# Fitting a nanobody to a helical surface of a USP8 domain

How can a binder cover exposed nonpolar side chains without stranding the charged groups beside them? That is the problem at this site on a USP8 dimerisation domain-containing protein from jawed vertebrates, where isoleucine, leucine and phenylalanine lie among glutamates and lysines. Structures and binding outcomes alike are computed, not measured.

Target: MGDPSDVSLTPEERVRALTKKGSSVEVSDDVPPRRYFRSGMELIRMAHVYTEEGNIEHAFILYNKYITLFIEKLPKHREYKTANIPEKKDTLKKLKDIAFPQAEILKKALLKRFELEYSNYLLKKKEEEEALVQEQSRQRALDAERVRVADMLRRQREQEQFSAFEEMIRRQDLEKERHKVLLEFATPSDLCMYMCVADKKCLHSDPCDRSKAVWRA

Starting nanobody: QVQLVESGGGLVQAGGSLRLSCAVSGRIGSYGWMGWFRQAPGKEREFVATIFKFLGTTLYADSVKGRFTISRDTAKNMVFLQMNSLKIEDTALYYCAVRESLDTGDLADEDKYDYWGQGTQVTVSS

Co-folded model of the target and the binder:
Amino acid sequence: MGDPSDVSLTPEERVRALTKKGSSVEVSDDVPPRRYFRSGMELIRMAHVYTEEGNIEHAFILYNKYITLFIEKLPKHREYKTANIPEKKDTLKKLKDIAFPQAEILKKALLKRFELEYSNYLLKKKEEEEALVQEQSRQRALDAERVRVADMLRRQREQEQFSAFEEMIRRQDLEKERHKVLLEFATPSDLCMYMCVADKKCLHSDPCDRSKAVWRA
Amino acid sequence: QVQLVESGGGLVQAGGSLRLSCAVSGRIGSYGWMGWFRQAPGKEREFVATIFKFLGTTLYADSVKGRFTISRDTAKNMVFLQMNSLKIEDTALYYCAVRESLDTGDLADEDKYDYWGQGTQVTVSS
């Protein structure tokens, strides 16, 4: 059962919910059927008051209670057909001249109001969906930028590593050329000096040691 | 002026189903009852079912209760009769009728119905 105040329901669903609230009238076979005619007079009086106050939801409910009472519920009362009820004729006139016409007018007014509320609900929901999509798009763009920056930093580290590797190779080649030249033209003292540098700590006073002079580093 | 046009009649085997429709043209108030009557050959016309336009309250003849369902579409001013578990005895000319009287006494009384259709034939074969 829908809540008639729920703006997410269609206008037709909301009116059906209000109509069902009006259908909740009870009639007891233990109460003389004539007594319900006084209750009916109060229902229609109150429905008129709510109409004048602009409370069309309550007015519609009360007119529907009046209609339900006299059209659906009371005719099923055990004593209804046999009881002398002079109020019947006046009540049938009020149904025709007041209750049904007013219920139709109020139903139209409620549908018009509910259409506006439903349209506003749909617009608000669309705005929320658009905002969510926009935030998701913004987040994806931020994530893509983060990935692009990470890739750039990784490429920079790889380039630095490659450059370092190239420098290492260049230094190894220069070392090989230096050793080749020294071996080709070396004197005994030059070999001793070279061996001291290769040994790294040639601090001895060995007979070869006059060639211990540290050549330029 | 109110005019009633029935449709959906035809030939059907016993135990089968058929759905009658009645289109109501013209203006009727929300306090009307829309009903179905039927007349078998050589017999008096008899009440089948009626529905209150505004609230959807229904009344059925005992002979069809549980097998037939009356319904309405208030937006299109239509009334329907779903007939299930059809019997040979259901063979008849089916009439749509509208009652605008607010007096709810004897809803089965055909004399209280103000407007009538031309009828649609339903024939149930063995």

Numbering is sequential along each chain, with no antibody scheme. The nanobody's three binding loops all take part. In CDR1, Ser30 hydrogen-bonds to target Glu104 and Tyr31 lies against target Phe100. In CDR2, Phe52, Phe54 and Leu55 cover a patch around target Ile67, Ile71 and Phe100, while Thr57 meets target Glu72. In CDR3, Leu102 rests on target Leu95, Lys96 and Phe100, and Thr104 touches target Ile71.

Each step mutates the nanobody and is compared with the best design so far.

## Y31R, W33F and L102H

What do Y31R, W33F and L102H do together? They are predicted to be deleterious. Tyr31 and Leu102 originally flank target Phe100, while Trp33 grazes target Ile71. More polar replacements may suit that greasy surface poorly, but the variant has no reliable pose to confirm this.

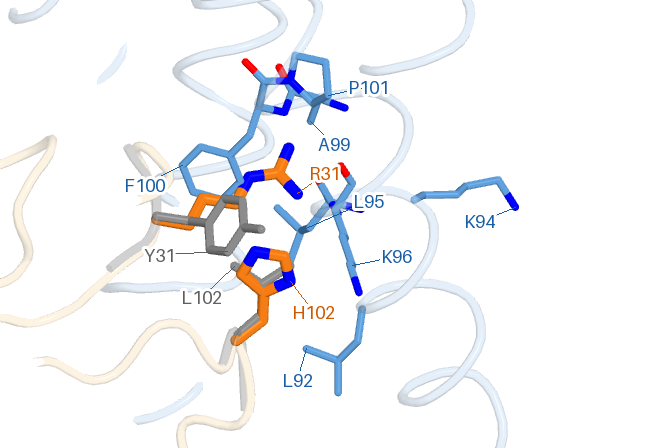
L102H and Y31R laid onto the earlier pose near target Leu95, Lys96 and Phe100, with old side chains gray, new ones orange and target residues blue. These views use one predicted model apiece and draw its polar contacts as dashes; some don't hold up in repeat predictions, and the text doesn't count them.

## F52H and F54W

How does CDR2 take F52H with F54W? The pair scores below the starting design. Both original phenylalanines touch target Phe100, so two neighboring contacts change at once. The model cannot place the variant confidently, and neither mutation can be blamed alone.

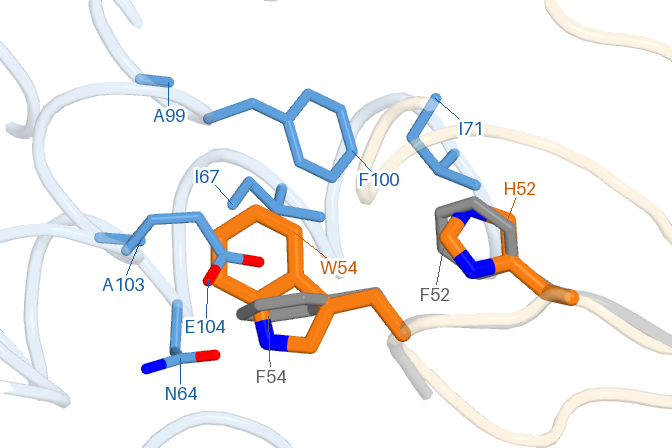
F54W and F52H laid onto the earlier pose near target Ile67, Ile71 and Phe100.

## S30H, F54Y and D103N

What comes of S30H, F54Y and D103N? The result is a predicted loss, with an uncertain pose. The mutations replace the serine bonded to target Glu104, add a hydroxyl to the ring against target Ile67 and Phe100, and remove a charge near target Leu92. Their effects cannot be separated.

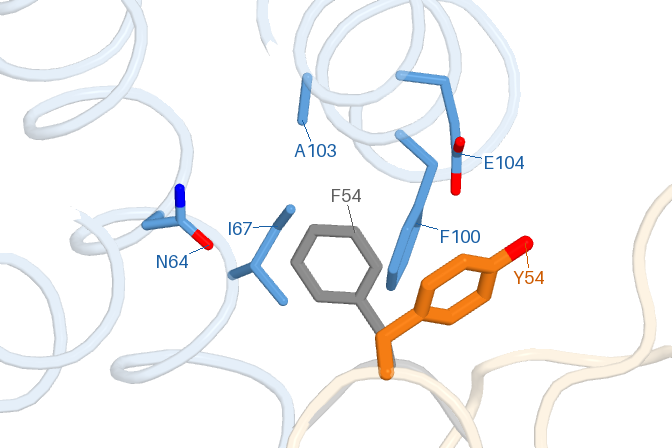
F54Y laid onto the earlier pose near target Asn64, Ile67 and Phe100.

## F54W and T104L

What if F54W comes with T104L in CDR3? This variant ranks far better and becomes the best design so far. Trp54 keeps the phenylalanine's contacts with target Ile67, Phe100, Ala103 and Glu104, reaches Phe60 and Lys107, and hydrogen-bonds to Asn64. An indole offers both a broad face and an NH donor, which plausibly suits this mixed surface.

Leu104 meets target Leu92, whereas the threonine met Ile71. The gain belongs to the pair, and the earlier loss with F54W and F52H shows that context matters.

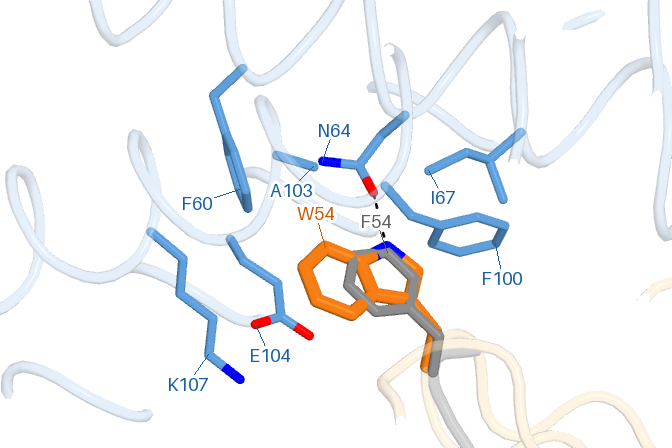
F54W among target Phe60, Asn64, Ile67, Phe100 and Lys107.

## G29F

Does G29F change anything in CDR1? It is predicted to be beneficial and is kept. Neither residue touches the target steadily, so contacts do not explain the gain. Replacing a flexible glycine might help shape the loop.

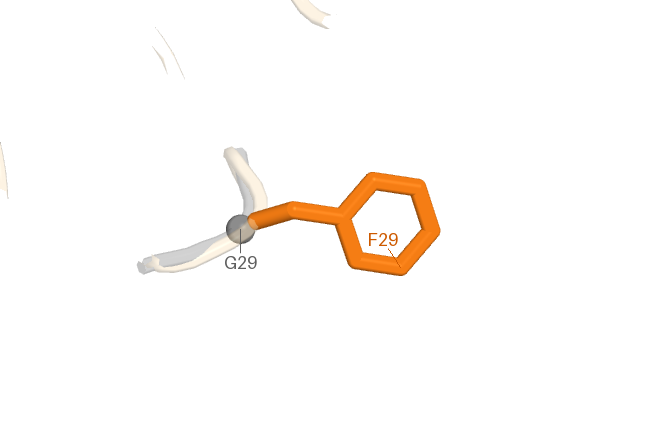
G29F, with no target residue close enough to be drawn.

## L104R

How does a charge fare with L104R? It is predicted to be neutral, and leucine stays. In the current model Leu104 lies against target Tyr80 and Leu92, while arginine finds no lasting partner. Those contacts seem dispensable, which hints that Trp54 drove the earlier gain.

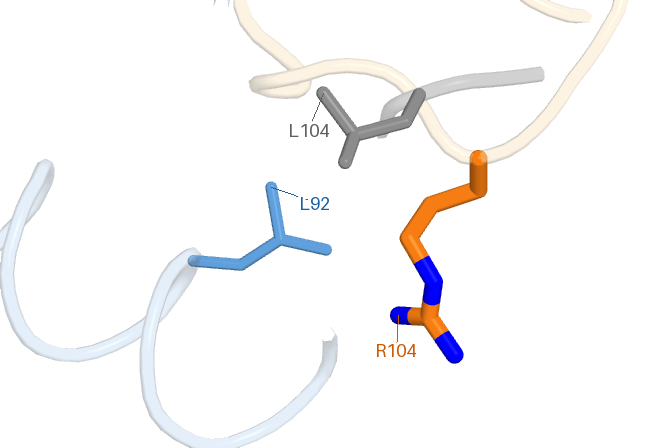
L104R near target Leu92, with the old binder laid onto the new pose.

## T57R

What does T57R do in CDR2? It brings a large predicted loss. Arginine still touches target Glu72, as threonine does, and hydrogen-bonds to the backbone of target Ile71, which binder Leu104 now also meets. However, it forms no salt bridge with Glu72 and comes close to target Lys76. Repulsion, or simply excess length, may outweigh the new contacts.

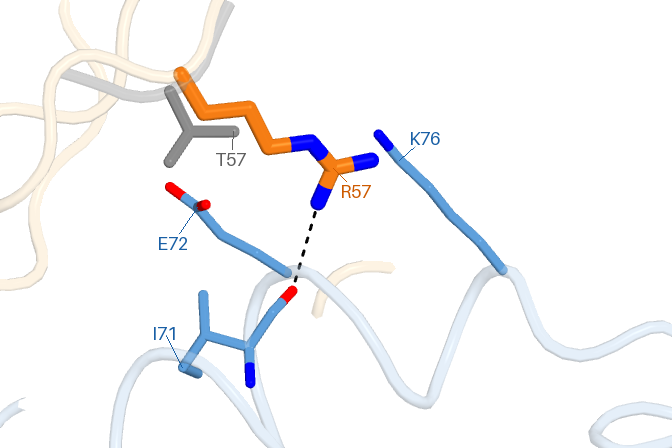
T57R beside target Ile71, Glu72 and Lys76.

## S30V and F52W

How do S30V and F52W fare? They score far below the best design so far, without a dependable pose. Valine cannot make the serine's hydrogen bond to target Glu104, and tryptophan may be too bulky where Phe52 meets target Ile67, Ile71 and Phe100. Either could be responsible.

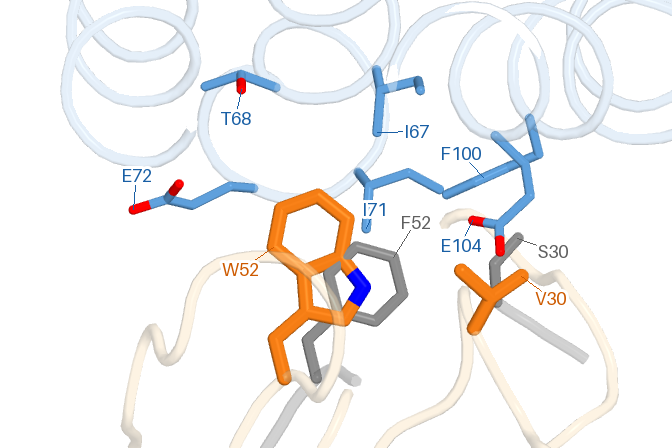
F52W and S30V near target Ile67, Ile71, Phe100 and Glu104.

## W54M

What happens with W54M alone? The variant is expected to be a much weaker binder, and its placement is uncertain. Methionine is hydrophobic but lacks the flat ring spanning target Phe60 to Lys107 and the donor for target Asn64. Nonpolar character alone appears insufficient here.

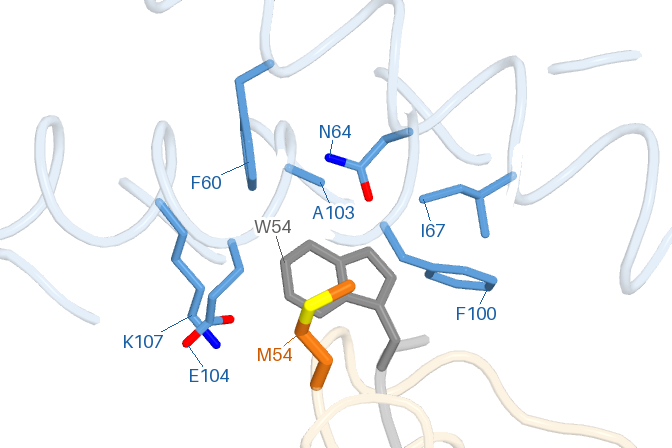
W54M among target Phe60, Asn64, Ile67 and Phe100.

## S30K and L102F

What is the effect of S30K with L102F? The pair ranks worse. Lys30 trades the serine's hydrogen bond for a salt bridge with target Glu104, but approaches the like charge of target Lys108. Phe102 keeps target Lys96 and Phe100 while exchanging Leu95 for Ile71. Elsewhere, binder Tyr31 leaves target Lys96 and binder Leu104 reaches Ile71. A new salt bridge does not guarantee a net gain.

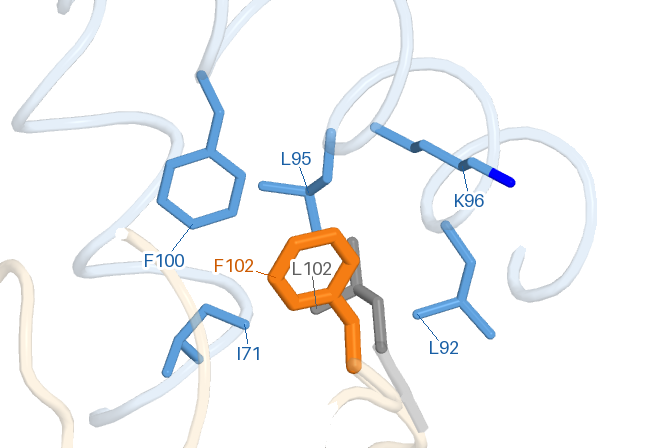
L102F among target Ile71, Leu95, Lys96 and Phe100.

## S30W and T57H

Where do S30W and T57H lead? They are predicted to be strongly deleterious, and no trustworthy pose emerges. Rings replace the small hydroxyl-bearing residues facing target Glu104 and Glu72. Crowding at either position is plausible, as is the cost of removing the serine's hydrogen bond.

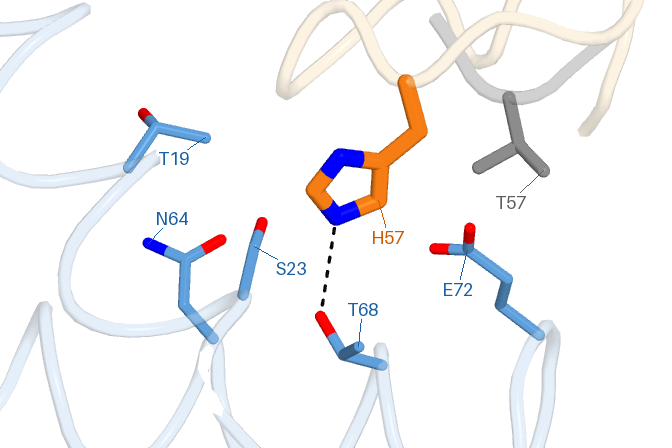
T57H near target Asn64, Thr68 and Glu72.

## Y31G, G32A and G105D

What follows from Y31G, G32A and G105D? The trio is a predicted gain and is carried forward. Tyr31 covers target Lys96 and Phe100, whereas Gly31 only brushes Phe100. Binder Phe29 now takes over both contacts, suggesting that removing one ring makes room for another.

Position 32 stays clear of the target. Asp105 adds a backbone hydrogen bond with target Lys81, and binder Leu104 moves from target Leu92 to Ile71. No single mutation can claim the gain.

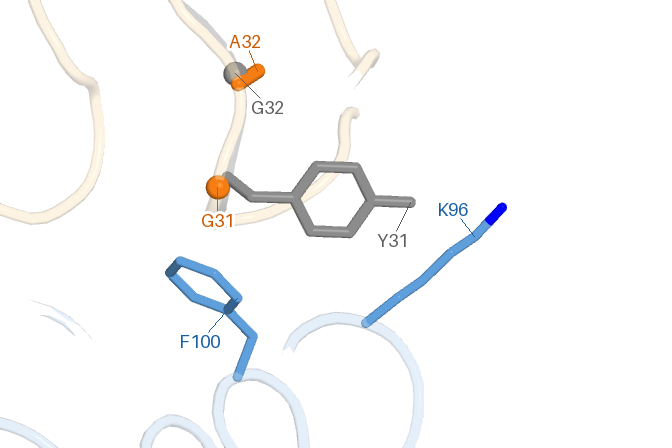
Y31G and G32A near target Lys96 and Phe100.

## G31Y and W54F

What if G31Y and W54F restore two original residues? The variant ranks far worse. Phe54 holds target Ile67, Phe100 and Ala103 but gives up Phe60, Glu104, Lys107 and the bond to Asn64. Tyr31 returns to target Phe100, while binder Phe29 loses both Lys96 and Phe100. Binder Leu55 gains target Ile67, apparently too little to compensate. Both reversions may contribute.

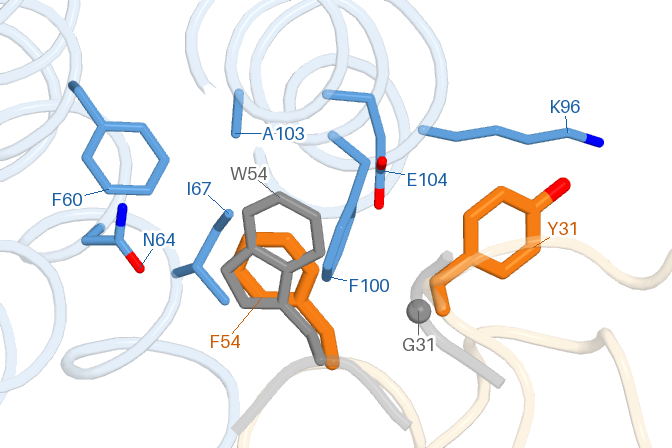
W54F and G31Y near target Phe60, Asn64, Lys96 and Phe100.

## F52H and R99L

How does F52H do alongside R99L in CDR3? The pair scores above the best design so far and replaces it. His52 keeps target Ile71 and Phe100 but releases Ile67. Binder Leu55 picks up target Ile67 and Ile71, perhaps using space left by the smaller ring, and binder Leu104 shifts from Ile71 to target Pro75.

Position 99 has no steady target contact before or after, so any effect there is probably indirect. His52 and Trp54, part of a predicted loss in the starting design, are compatible in this setting.

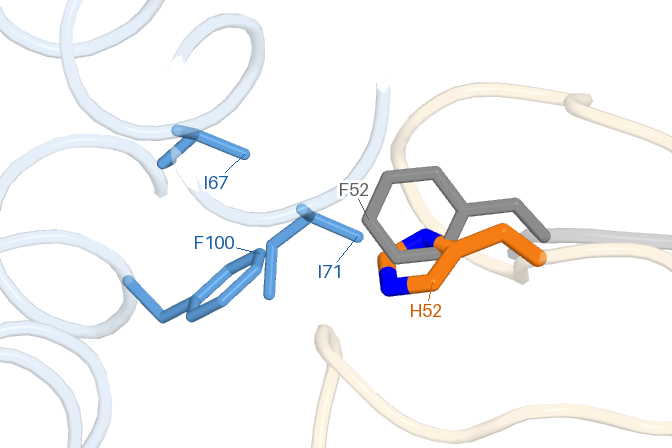
F52H beside target Ile67, Ile71 and Phe100.

## S30A, L55Y and L104W

What do S30A, L55Y and L104W yield? They give a large predicted loss. Tyr55 keeps target Ile67 and Ile71 and hydrogen-bonds to Thr68, while Trp104 exchanges target Pro75 for Ile71. Ala30 touches target Phe100 and Glu104 but has no hydroxyl to bond with.

Meanwhile, binder Trp54, Thr57 and Leu102 lose target Ile67, Glu72 and Lys96, respectively. The larger rings may gain local contacts at the expense of the overall fit.

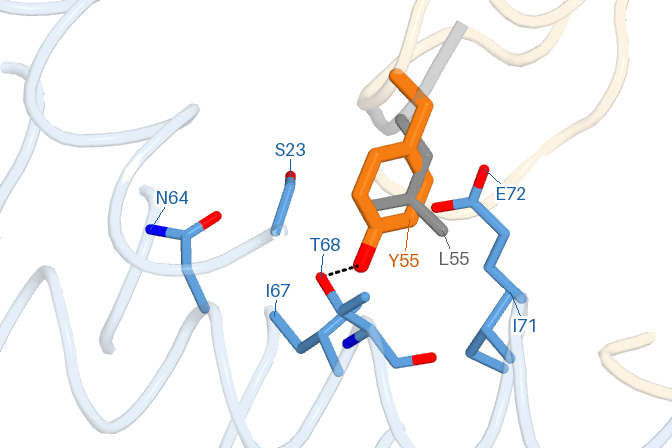
L55Y beside target Ile67, Thr68 and Ile71.

## F29W and L102D

How are F29W and L102D received? This variant is expected to be a much weaker binder and cannot be placed with confidence. Phe29 lies on target Lys96 and Phe100, and Leu102 on target Leu95 and Lys96. Despite the nearby lysine, aspartate probably matches this nonpolar surface poorly, though the larger ring at 29 could also be responsible.

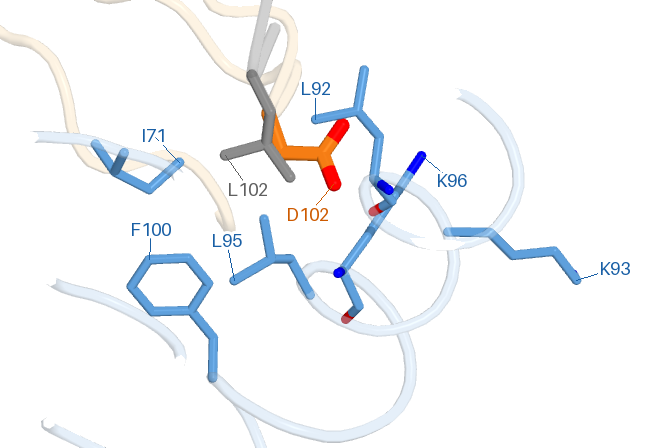
L102D laid onto the earlier pose near target Leu95, Lys96 and Phe100.

## G31V

What does G31V do by itself? It ranks far worse. Valine contacts target Ile71 and Phe100, where glycine only skims Phe100. Binder Ser30 leaves target Glu104 for Phe100, and binder Leu102 loses target Lys96. A new salt bridge from binder Glu100 to that lysine and a backbone hydrogen bond between Leu102 and target Tyr80 do not offset the change. The branched side chain seems to disturb how the loops sit.

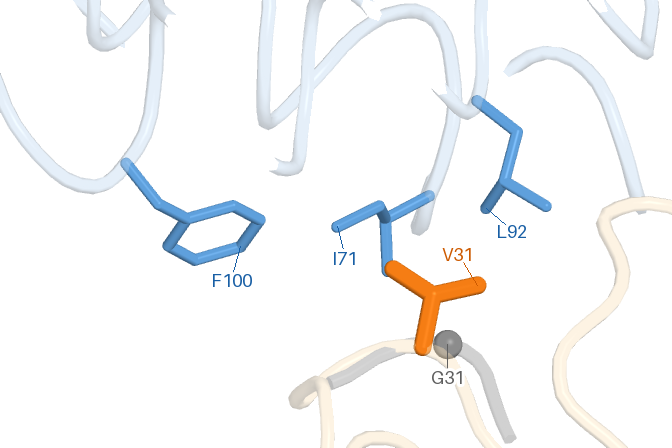
G31V near target Ile71, Leu92 and Phe100, with the old binder laid onto the new pose.

## What this target wants from a binder

The best design overall carries G29F, Y31G, G32A, F52H, F54W, R99L, T104L and G105D. It ranks far better than the start, with a confidently predicted interface.

Final nanobody: QVQLVESGGGLVQAGGSLRLSCAVSGRIFSGAWMGWFRQAPGKEREFVATIHKWLGTTLYADSVKGRFTISRDTAKNMVFLQMNSLKIEDTALYYCAVLESLDLDDLADEDKYDYWGQGTQVTVSS

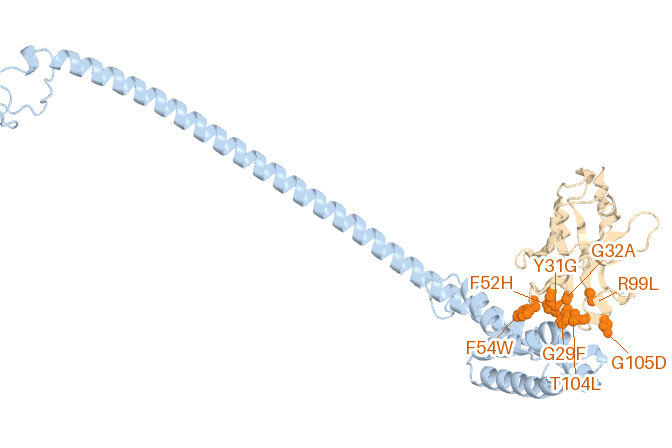
The whole final complex, with the target pale blue, the binder pale orange and side chains that differ from the start as orange spheres.

The predictions most clearly favor tryptophan at binder position 54, covering the patch around target Phe60, Ile67 and Phe100 while bonding to Asn64. Around it, they favor moderately sized side chains: His52 on target Ile71 and Phe100, Leu55 on Ile67, Thr68 and Ile71, and Leu102 on Leu95 and Lys96. Binder Phe29 covers target Lys96 and Phe100 when paired with Gly31. Binder position 104 appears more tolerant.

At the acidic edges, the predictions favor small hydrogen-bonding residues, Ser30 for target Glu104 and Thr57 for target Glu72. They disfavor methionine at 54, valine at 31 and arginine at 57. On less direct evidence, they also argue against long positive side chains near target lysines, polar residues at 102, and extra bulk that displaces established contacts.